The target is a DUF1642 domain-containing protein from Enterobacterales.

Target sequence: MERSMPKHLQIEMPDGSKWAVPVHVIAMNRAAYYAKNDGVSIEASLNNDTLPLFEADEFEIEDWAANNMNWEDVEHLAVCIGKGGSDYQEGWCNGEKKIIELPAA

Starting minibinder sequence: MSEIAKRHALERLENLIDKIAEVPAGDVEKLERLDKRLDRRFNRVMENVGGIPEDLAEKMKAALDKLAEGVDSDEVEELAEKLEEFQ

Modelled complex:
């Protein structure tokens, strides 16, 4: 039984890969923070504060995630939607190179 | 906008200002990212709250001074002008 696909925050990692984090994970995190801060239930905070805010302004989603959450907290829920790309070939061709020795492993 | 939402908006602005104050002087890339976020966050506060407290305005002036040291940006000058207009 498939659920509808909710909105996701798409991010690009330094290796060029792209990932999608469900917006509801971000919404729950903010709602939990402000529920405690405001002395209300998480459900009330979510429905009366966070969800209306995220509906009105998608910047608020991006900003909350970037400034108040860590990748390691959402990584297990993230879906890879794009492999790293042309930067690896550009790096192979034109990146700085040197010959090194590595420890035995 | 509710009074709770206005309080949250001011808290988010102050939190961002405090983060800018903590950035190491040589980290230009982080300062550039935070400058763009400050512009967007300040505009939302002006639109939805209609002003900022004097003490927060002073902190913002200090943050703008720090951004100007690391970021060659018309956005920093424009933000400073916007802040002056609302004081």
């Amino acid at each position: 039984m498939e659920r509808s696909m909710p909105k996701h925050l798409q991010i690009e990692m330094p290796d060029g890969s792209k990932w999608a984090v469900p917006v509801h994970v971000i919404a729950m995190n903010r709602a939990a923070y402000y529920a405690k801060n405001d002395g209300v239930s998480i459900e009330a905070s979510l429905n009366n504060d966070t969800l209306p805010l995220f509906e009105a302004d998608e910047f608020e989603i991006e900003d909350w995630a970037a400034n108040n959450m860590n990748w390691e907290d959402v990584e297990h829920l993230a879906v890879c939607i794009g492999k790293g790309g042309s930067d690896y070939q550009e790096g192979w061709c034109n990146g700085e190179k040197k010959i090194i020795e590595l420890p035995a492993a | 906008m509710s009074e709770i939402a206005k309080r949250h908006a001011l808290e988010r602005l102050e939190n961002l200002i405090d983060k800018i104050a903590e950035v190491p002087a040589g980290d230009v890339e982080k300062l550039e990212r935070l400058d763009k976020r400050l512009d967007r966050r300040f505009n939302r506060v002006m639109e939805n709250v209609g002003g900022i407290p004097e003490d927060l305005a002073e902190k913002m002036k200090a943050a703008l001074d720090k951004l100007a040291e690391g970021v060659d940006s018309d956005e920093v000058e424009e933000l400073a002008e916007k802040l002056e207009e609302f004081q």

All structures and effects on binding described here are computed predictions, not laboratory measurements.

Is E11N, which replaces a glutamate in the binder's first helix that hydrogen-bonds to target Y34, a neutral change? No, it is predicted to be very detrimental. The variant cannot be placed on the target with confidence. Perhaps asparagine lacks the reach or charge needed here.

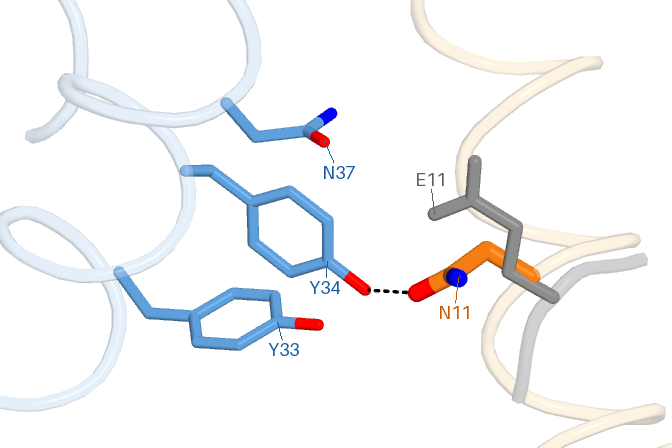
Binder mutation E11N near target Y33, Y34 and N37, with the old side chain gray, the new one orange and target residues blue. In every panel, a dashed line is a polar contact in that particular model; the description keeps to bonds found in a majority of the models.

Binder R12 hydrogen-bonds to target Y34 and N68 and rests against W64. In the second helix, binder R40 lies against target F59 and forms a salt bridge with E62. Is the binder improved by R12Q with R40Y? It appears not; predicted binding worsens sharply. No reliable complex emerges, and losing either arginine could be responsible.

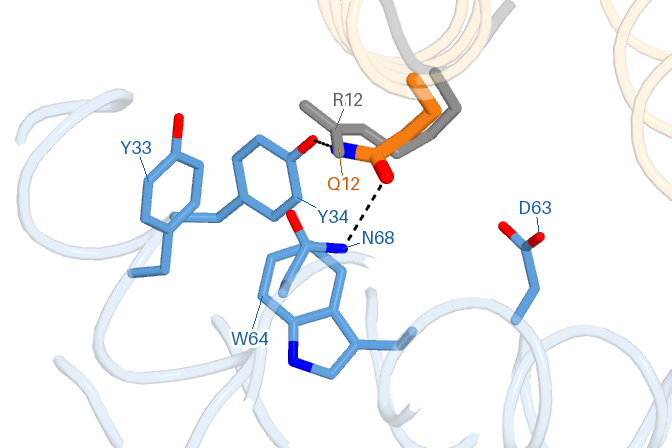
R12Q near target Y33, Y34, D63, W64 and N68.

Does E11D with R40H, altering the binder's contacts with target Y34, F59 and E62, leave binding unchanged? No, predicted binding goes down. D11 keeps the hydrogen bond to target Y34, while H40 bonds to target D57 and touches F59 and E60. Histidine, usually uncharged, may suit this acidic patch less well, though the shorter D11 could also contribute.

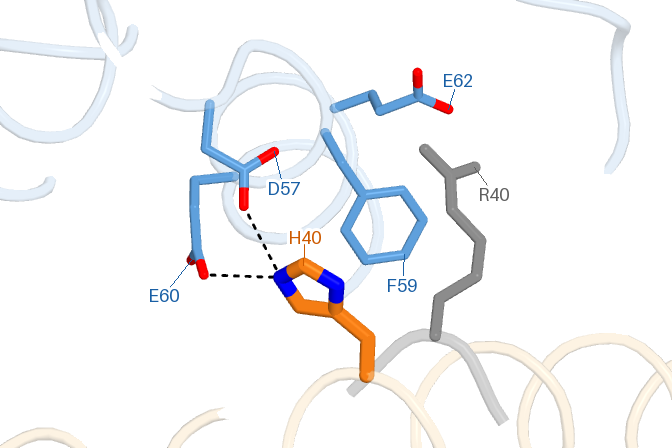
R40H near target D57, F59, E60 and E62.

Binder N15, in the first helix, makes no lasting contact with the target. Would the N15Q variant bind less well than the template, the best design so far? No, it is predicted to bind better. Q15 hydrogen-bonds to target N68, probably thanks to its extra methylene group, although binder R12 loses its bond to that residue and binder K19 loses its bond to the backbone of target N67. This variant becomes the template.

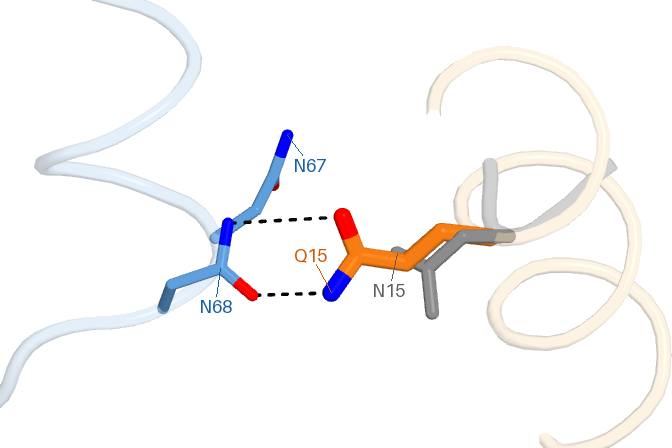
N15Q near target N67 and N68.

What is the outcome of R40Y alone, replacing an arginine that lies against target F59? A large reduction in predicted binding. Y40 touches target F59 and hydrogen-bonds to D57 and E60, but binder R44 loses its salt bridge to target D57. The new contacts apparently cannot make up for the missing positive charge.

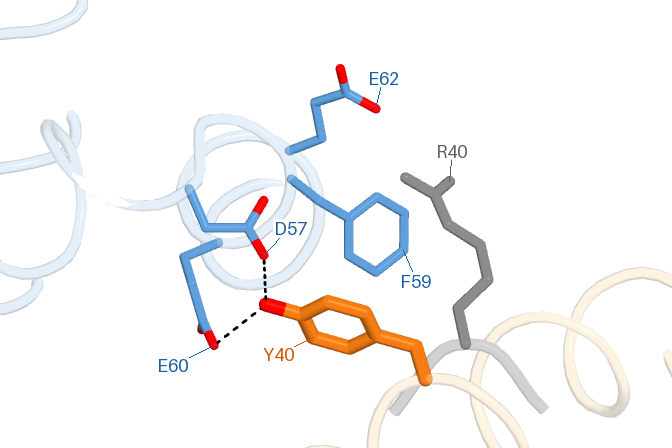
R40Y near target D57, F59, E60 and E62.

In the binder's second helix, K30 has no stable target contact, while R44 leans on target D57 and forms a salt bridge with it. What do K30R and R44K together do to binding? They enhance it in the prediction, and both enter the template. R30 also finds no regular partner, but K44 pairs with target D57 and E60 and lies against F59. That suggests K44 is useful, although the effects of the two mutations cannot be separated.

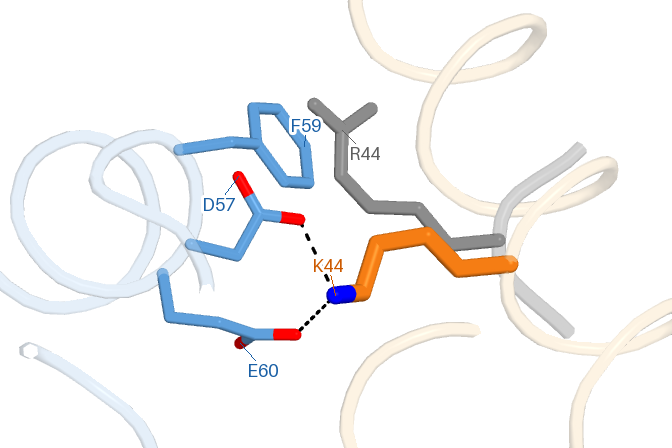
R44K near target D57, F59 and E60.

In this template, binder Q15 and K19 both touch target N67 and hydrogen-bond to its backbone, and Q15 also bonds to target N68. Is Q15M with K19M a neutral change? No, it is computed to be highly detrimental. No dependable binding arrangement is found, possibly because methionine side chains cannot donate those hydrogen bonds.

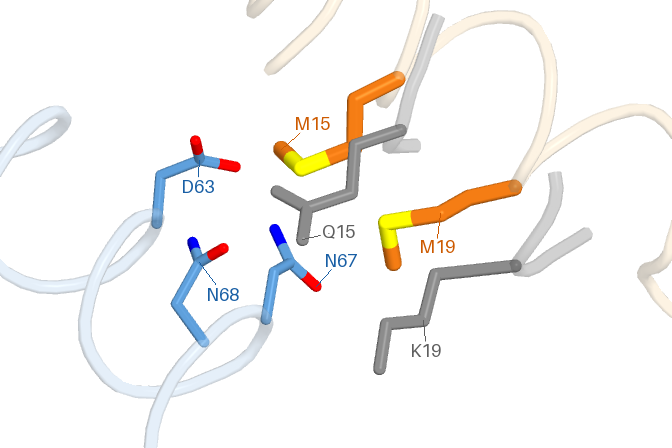
Q15M and K19M near target D63, N67 and N68.

Binder R41 forms salt bridges with target E60 and D63, binder K44 does so with target D57 and E60, and both touch target F59. Is the binder improved by R41E with K44R? It appears not; modelled binding is much worse. The complex becomes uncertain. E41 is probably repelled by the acidic patch, and the return to R44 may add to the cost.

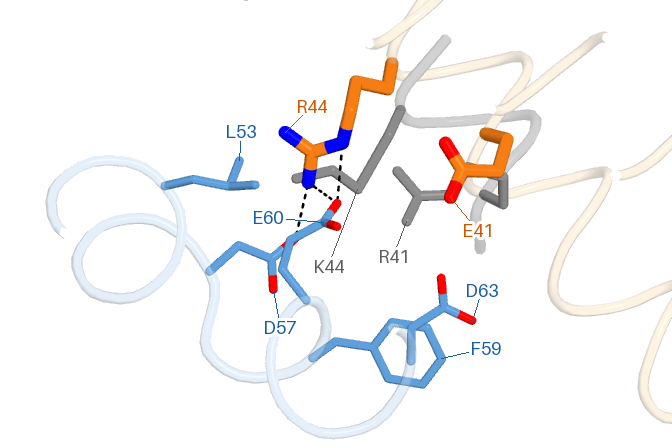
R41E and K44R near target L53, D57, F59, E60 and D63.

Binder R37, in the second helix, hydrogen-bonds to target N67, a turn away from where R41 meets target F59, E60 and D63. Does R37A with R41K leave binding unchanged? No, predicted binding drops steeply. The binder has no convincing placement. Lysine keeps the charge at position 41, so the cause may be the loss of arginine's broad tip there, the truncation at 37, or both.

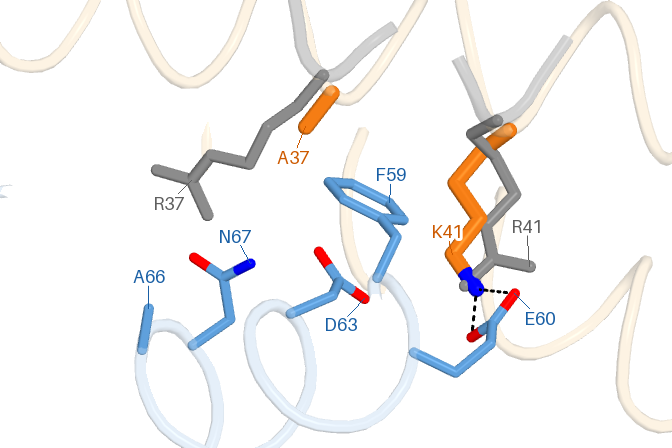
R37A and R41K near target F59, E60, D63, A66 and N67.

Would a variant with Q15N and R37Y, replacing two binder residues that bond to target N67 (Q15 also to N68), bind less well than the template? Yes, far less well, by prediction. Y37 lies against target F59, E62, D63 and N67 and bonds to E62, but N15 holds no stable contact, and binder E11 loses its bond to target Y34. Losses along the first helix may outweigh what the ring adds.

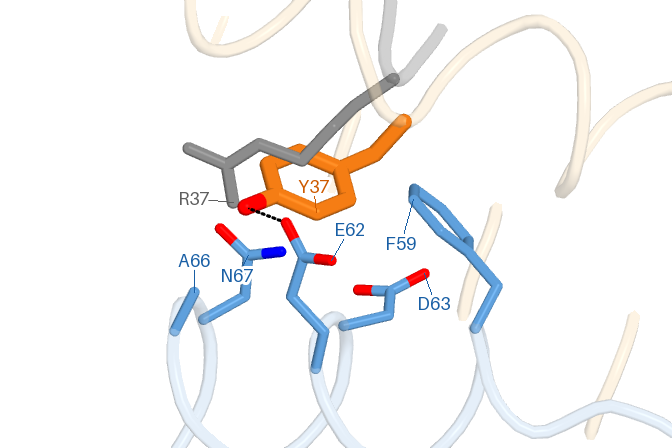
R37Y near target F59, E62, D63, A66 and N67.

Binder L16, in the first helix, only grazes target N67, whereas binder R41 pairs with target E60 and D63. What is the outcome of L16N with R41L? A large predicted reduction in binding. N16 makes no lasting contact, and L41 merely brushes target F59 and D63. Binder R12 takes over the salt bridges but leaves target W64, which suggests a costly rearrangement.

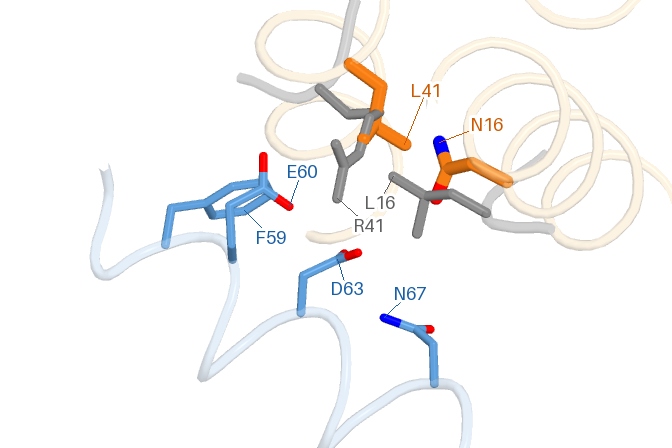
L16N and R41L near target F59, E60, D63 and N67.

What does R41W alone do, replacing the arginine that touches target F59 and pairs with E60 and D63? It severely impairs predicted binding. No trustworthy complex results. Tryptophan is bulky and uncharged, so the likely problem is lost salt bridges, perhaps with crowding.

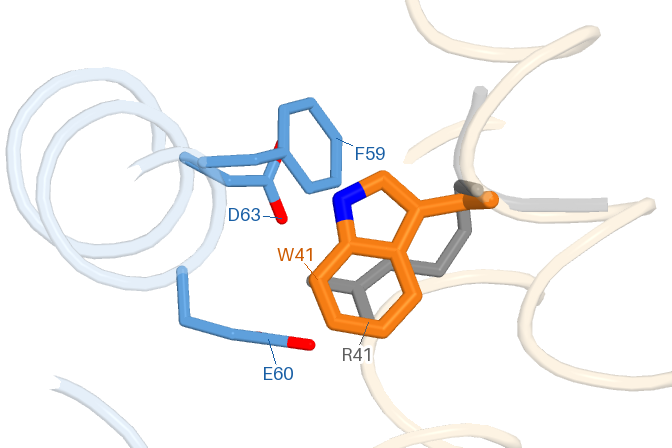
R41W, overlaid on the template's pose, near target F59, E60 and D63.

Binder I4, early in the first helix, lightly touches target D38, while binder Q15 bonds to target N68 and the backbone of N67. Is I4F with Q15E a neutral change? No, it is predicted to be very harmful. The binder's position becomes uncertain. Glutamate cannot donate hydrogen bonds as glutamine does and brings negative charge to an acidic target, though the bulkier F4 may share the blame.

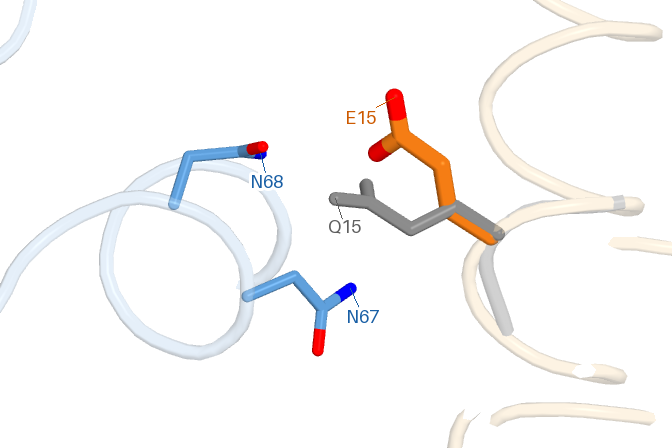
Q15E, overlaid on the template's pose, near target N67 and N68.

Is the binder improved by Q15N alone, which shortens the side chain bonded to target N67 and N68? It appears not; predicted binding worsens greatly. N15 only skims those residues, and binder R12 bonds to target N68 instead. Since the amide group is retained, reach seems to be what matters.

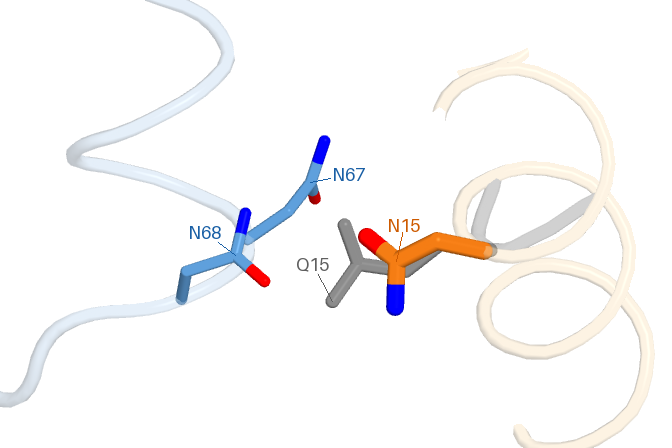
Q15N near target N67 and N68.

Binder L16 grazes target N67, and in this template binder R40 pairs with target D57 and lies against F59. Does L16F with R40E leave binding unchanged? No, computed binding falls a long way. The variant finds no reliable fit. Charge reversal beside target D57 is a plausible cause, although the effect of F16 is not isolated.

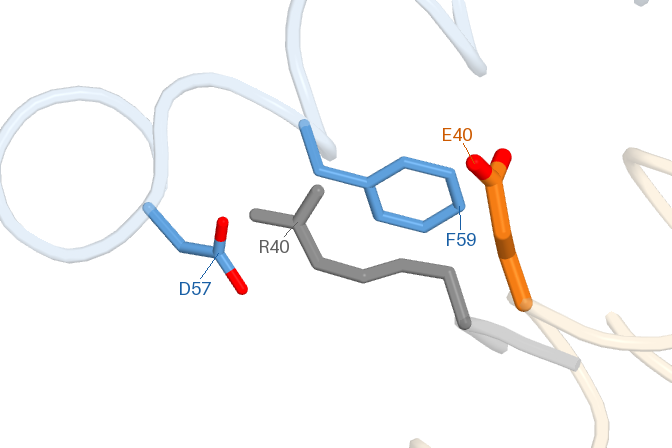
R40E near target D57 and F59.

Would the R37W variant, replacing the arginine that hydrogen-bonds to target N67, bind less well than the template? Yes, it is expected to bind much less well. W37 lies across target F59, E62, D63 and A66 without a hydrogen bond. Binder R12 gains links to target D63 and N68, while binder E11 loses target Y34, hinting that the large ring shifts how the binder sits.

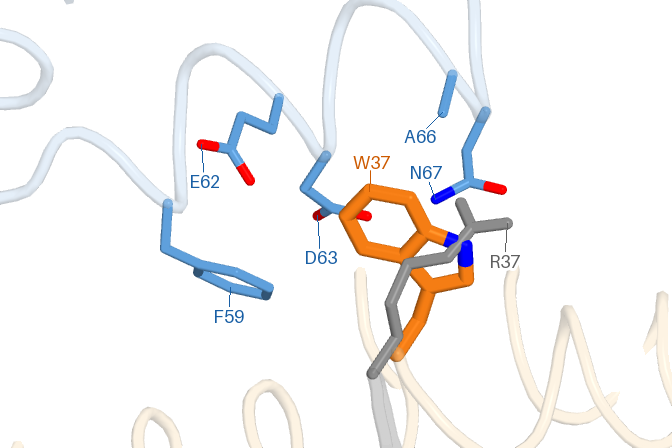
R37W near target F59, E62, D63, A66 and N67.

Binder K19 and R37 both hydrogen-bond to target N67, with K19 reaching its backbone. What do K19L and R37H together do to binding? They enhance it in the prediction, and both join the template. L19 rests against target N67, and H37 touches target F59 and D63 and hydrogen-bonds to D63. Binder R33 and R12 gain bonds to target N67 and N68, respectively. A compact polar ring may fit where tryptophan does not, but neither mutation can be credited alone.

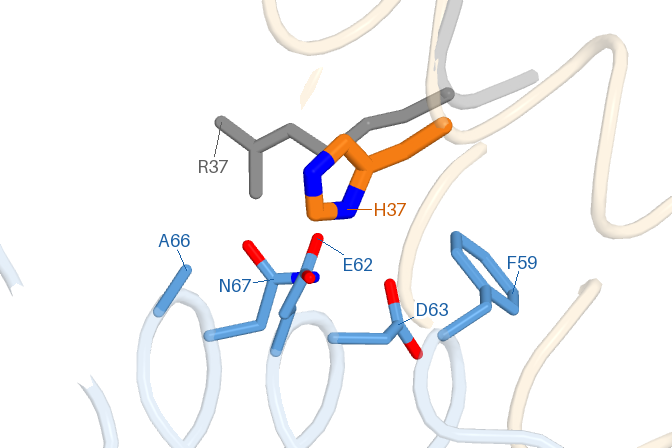
R37H near target F59, E62, D63, A66 and N67.

Binder H37 bonds to target D63, binder R41 pairs with target E60 and D63, and both touch target F59. What is the outcome of H37Y with R41M? A large reduction in predicted binding. Y37 spreads over target F59, E62, D63 and A66, and M41 still touches F59, but their predecessors' polar links are gone. Binder E11 and R12 also lose their bonds to target Y34. Nonpolar contact seems a poor substitute here.

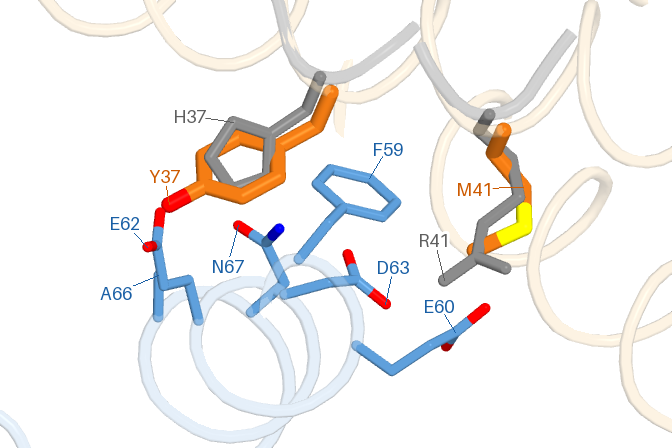
H37Y and R41M near target F59, E60, E62, D63, A66 and N67.

The best design carries N15Q, K19L, K30R, R37H and R44K. Its interface is modelled with confidence, and it is predicted to bind far better than the starting design.

Final sequence: MSEIAKRHALERLEQLIDLIAEVPAGDVERLERLDKHLDRRFNKVMENVGGIPEDLAEKMKAALDKLAEGVDSDEVEELAEKLEEFQ

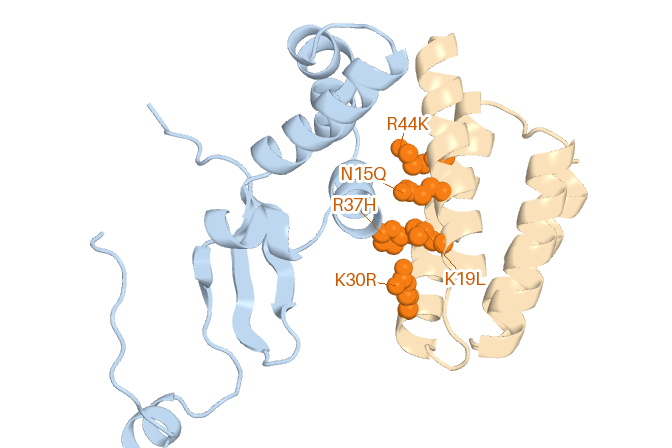
The final complex, with the target pale blue, the binder pale orange and side chains that differ from the start as orange spheres.

Against this target, the predictions favor a second helix that surrounds target F59 with long, positively charged side chains. Binder R40, R41 and K44 lie against that ring while pairing with the target's acidic D57, E60 and D63. Histidine at binder position 37, introduced alongside leucine at 19, adds a hydrogen bond to target D63, while binder L19 and R33 meet target N67.

On the first helix, the predictions favor glutamine at 15, an amide long enough to reach target N67 and N68. They also favor keeping E11 for target Y34 and probably R12 for target Y34, W64 and N68. Binder R7 and H8 engage target D38, and H8 also meets target Y34 and D49, but no variant tests them.

The changes to avoid, by these predictions, are removing or reversing the charge at binder positions 40 and 41, shortening the side chains at 11 and 15, and placing a large aromatic ring at 37, even when it touches more of the target.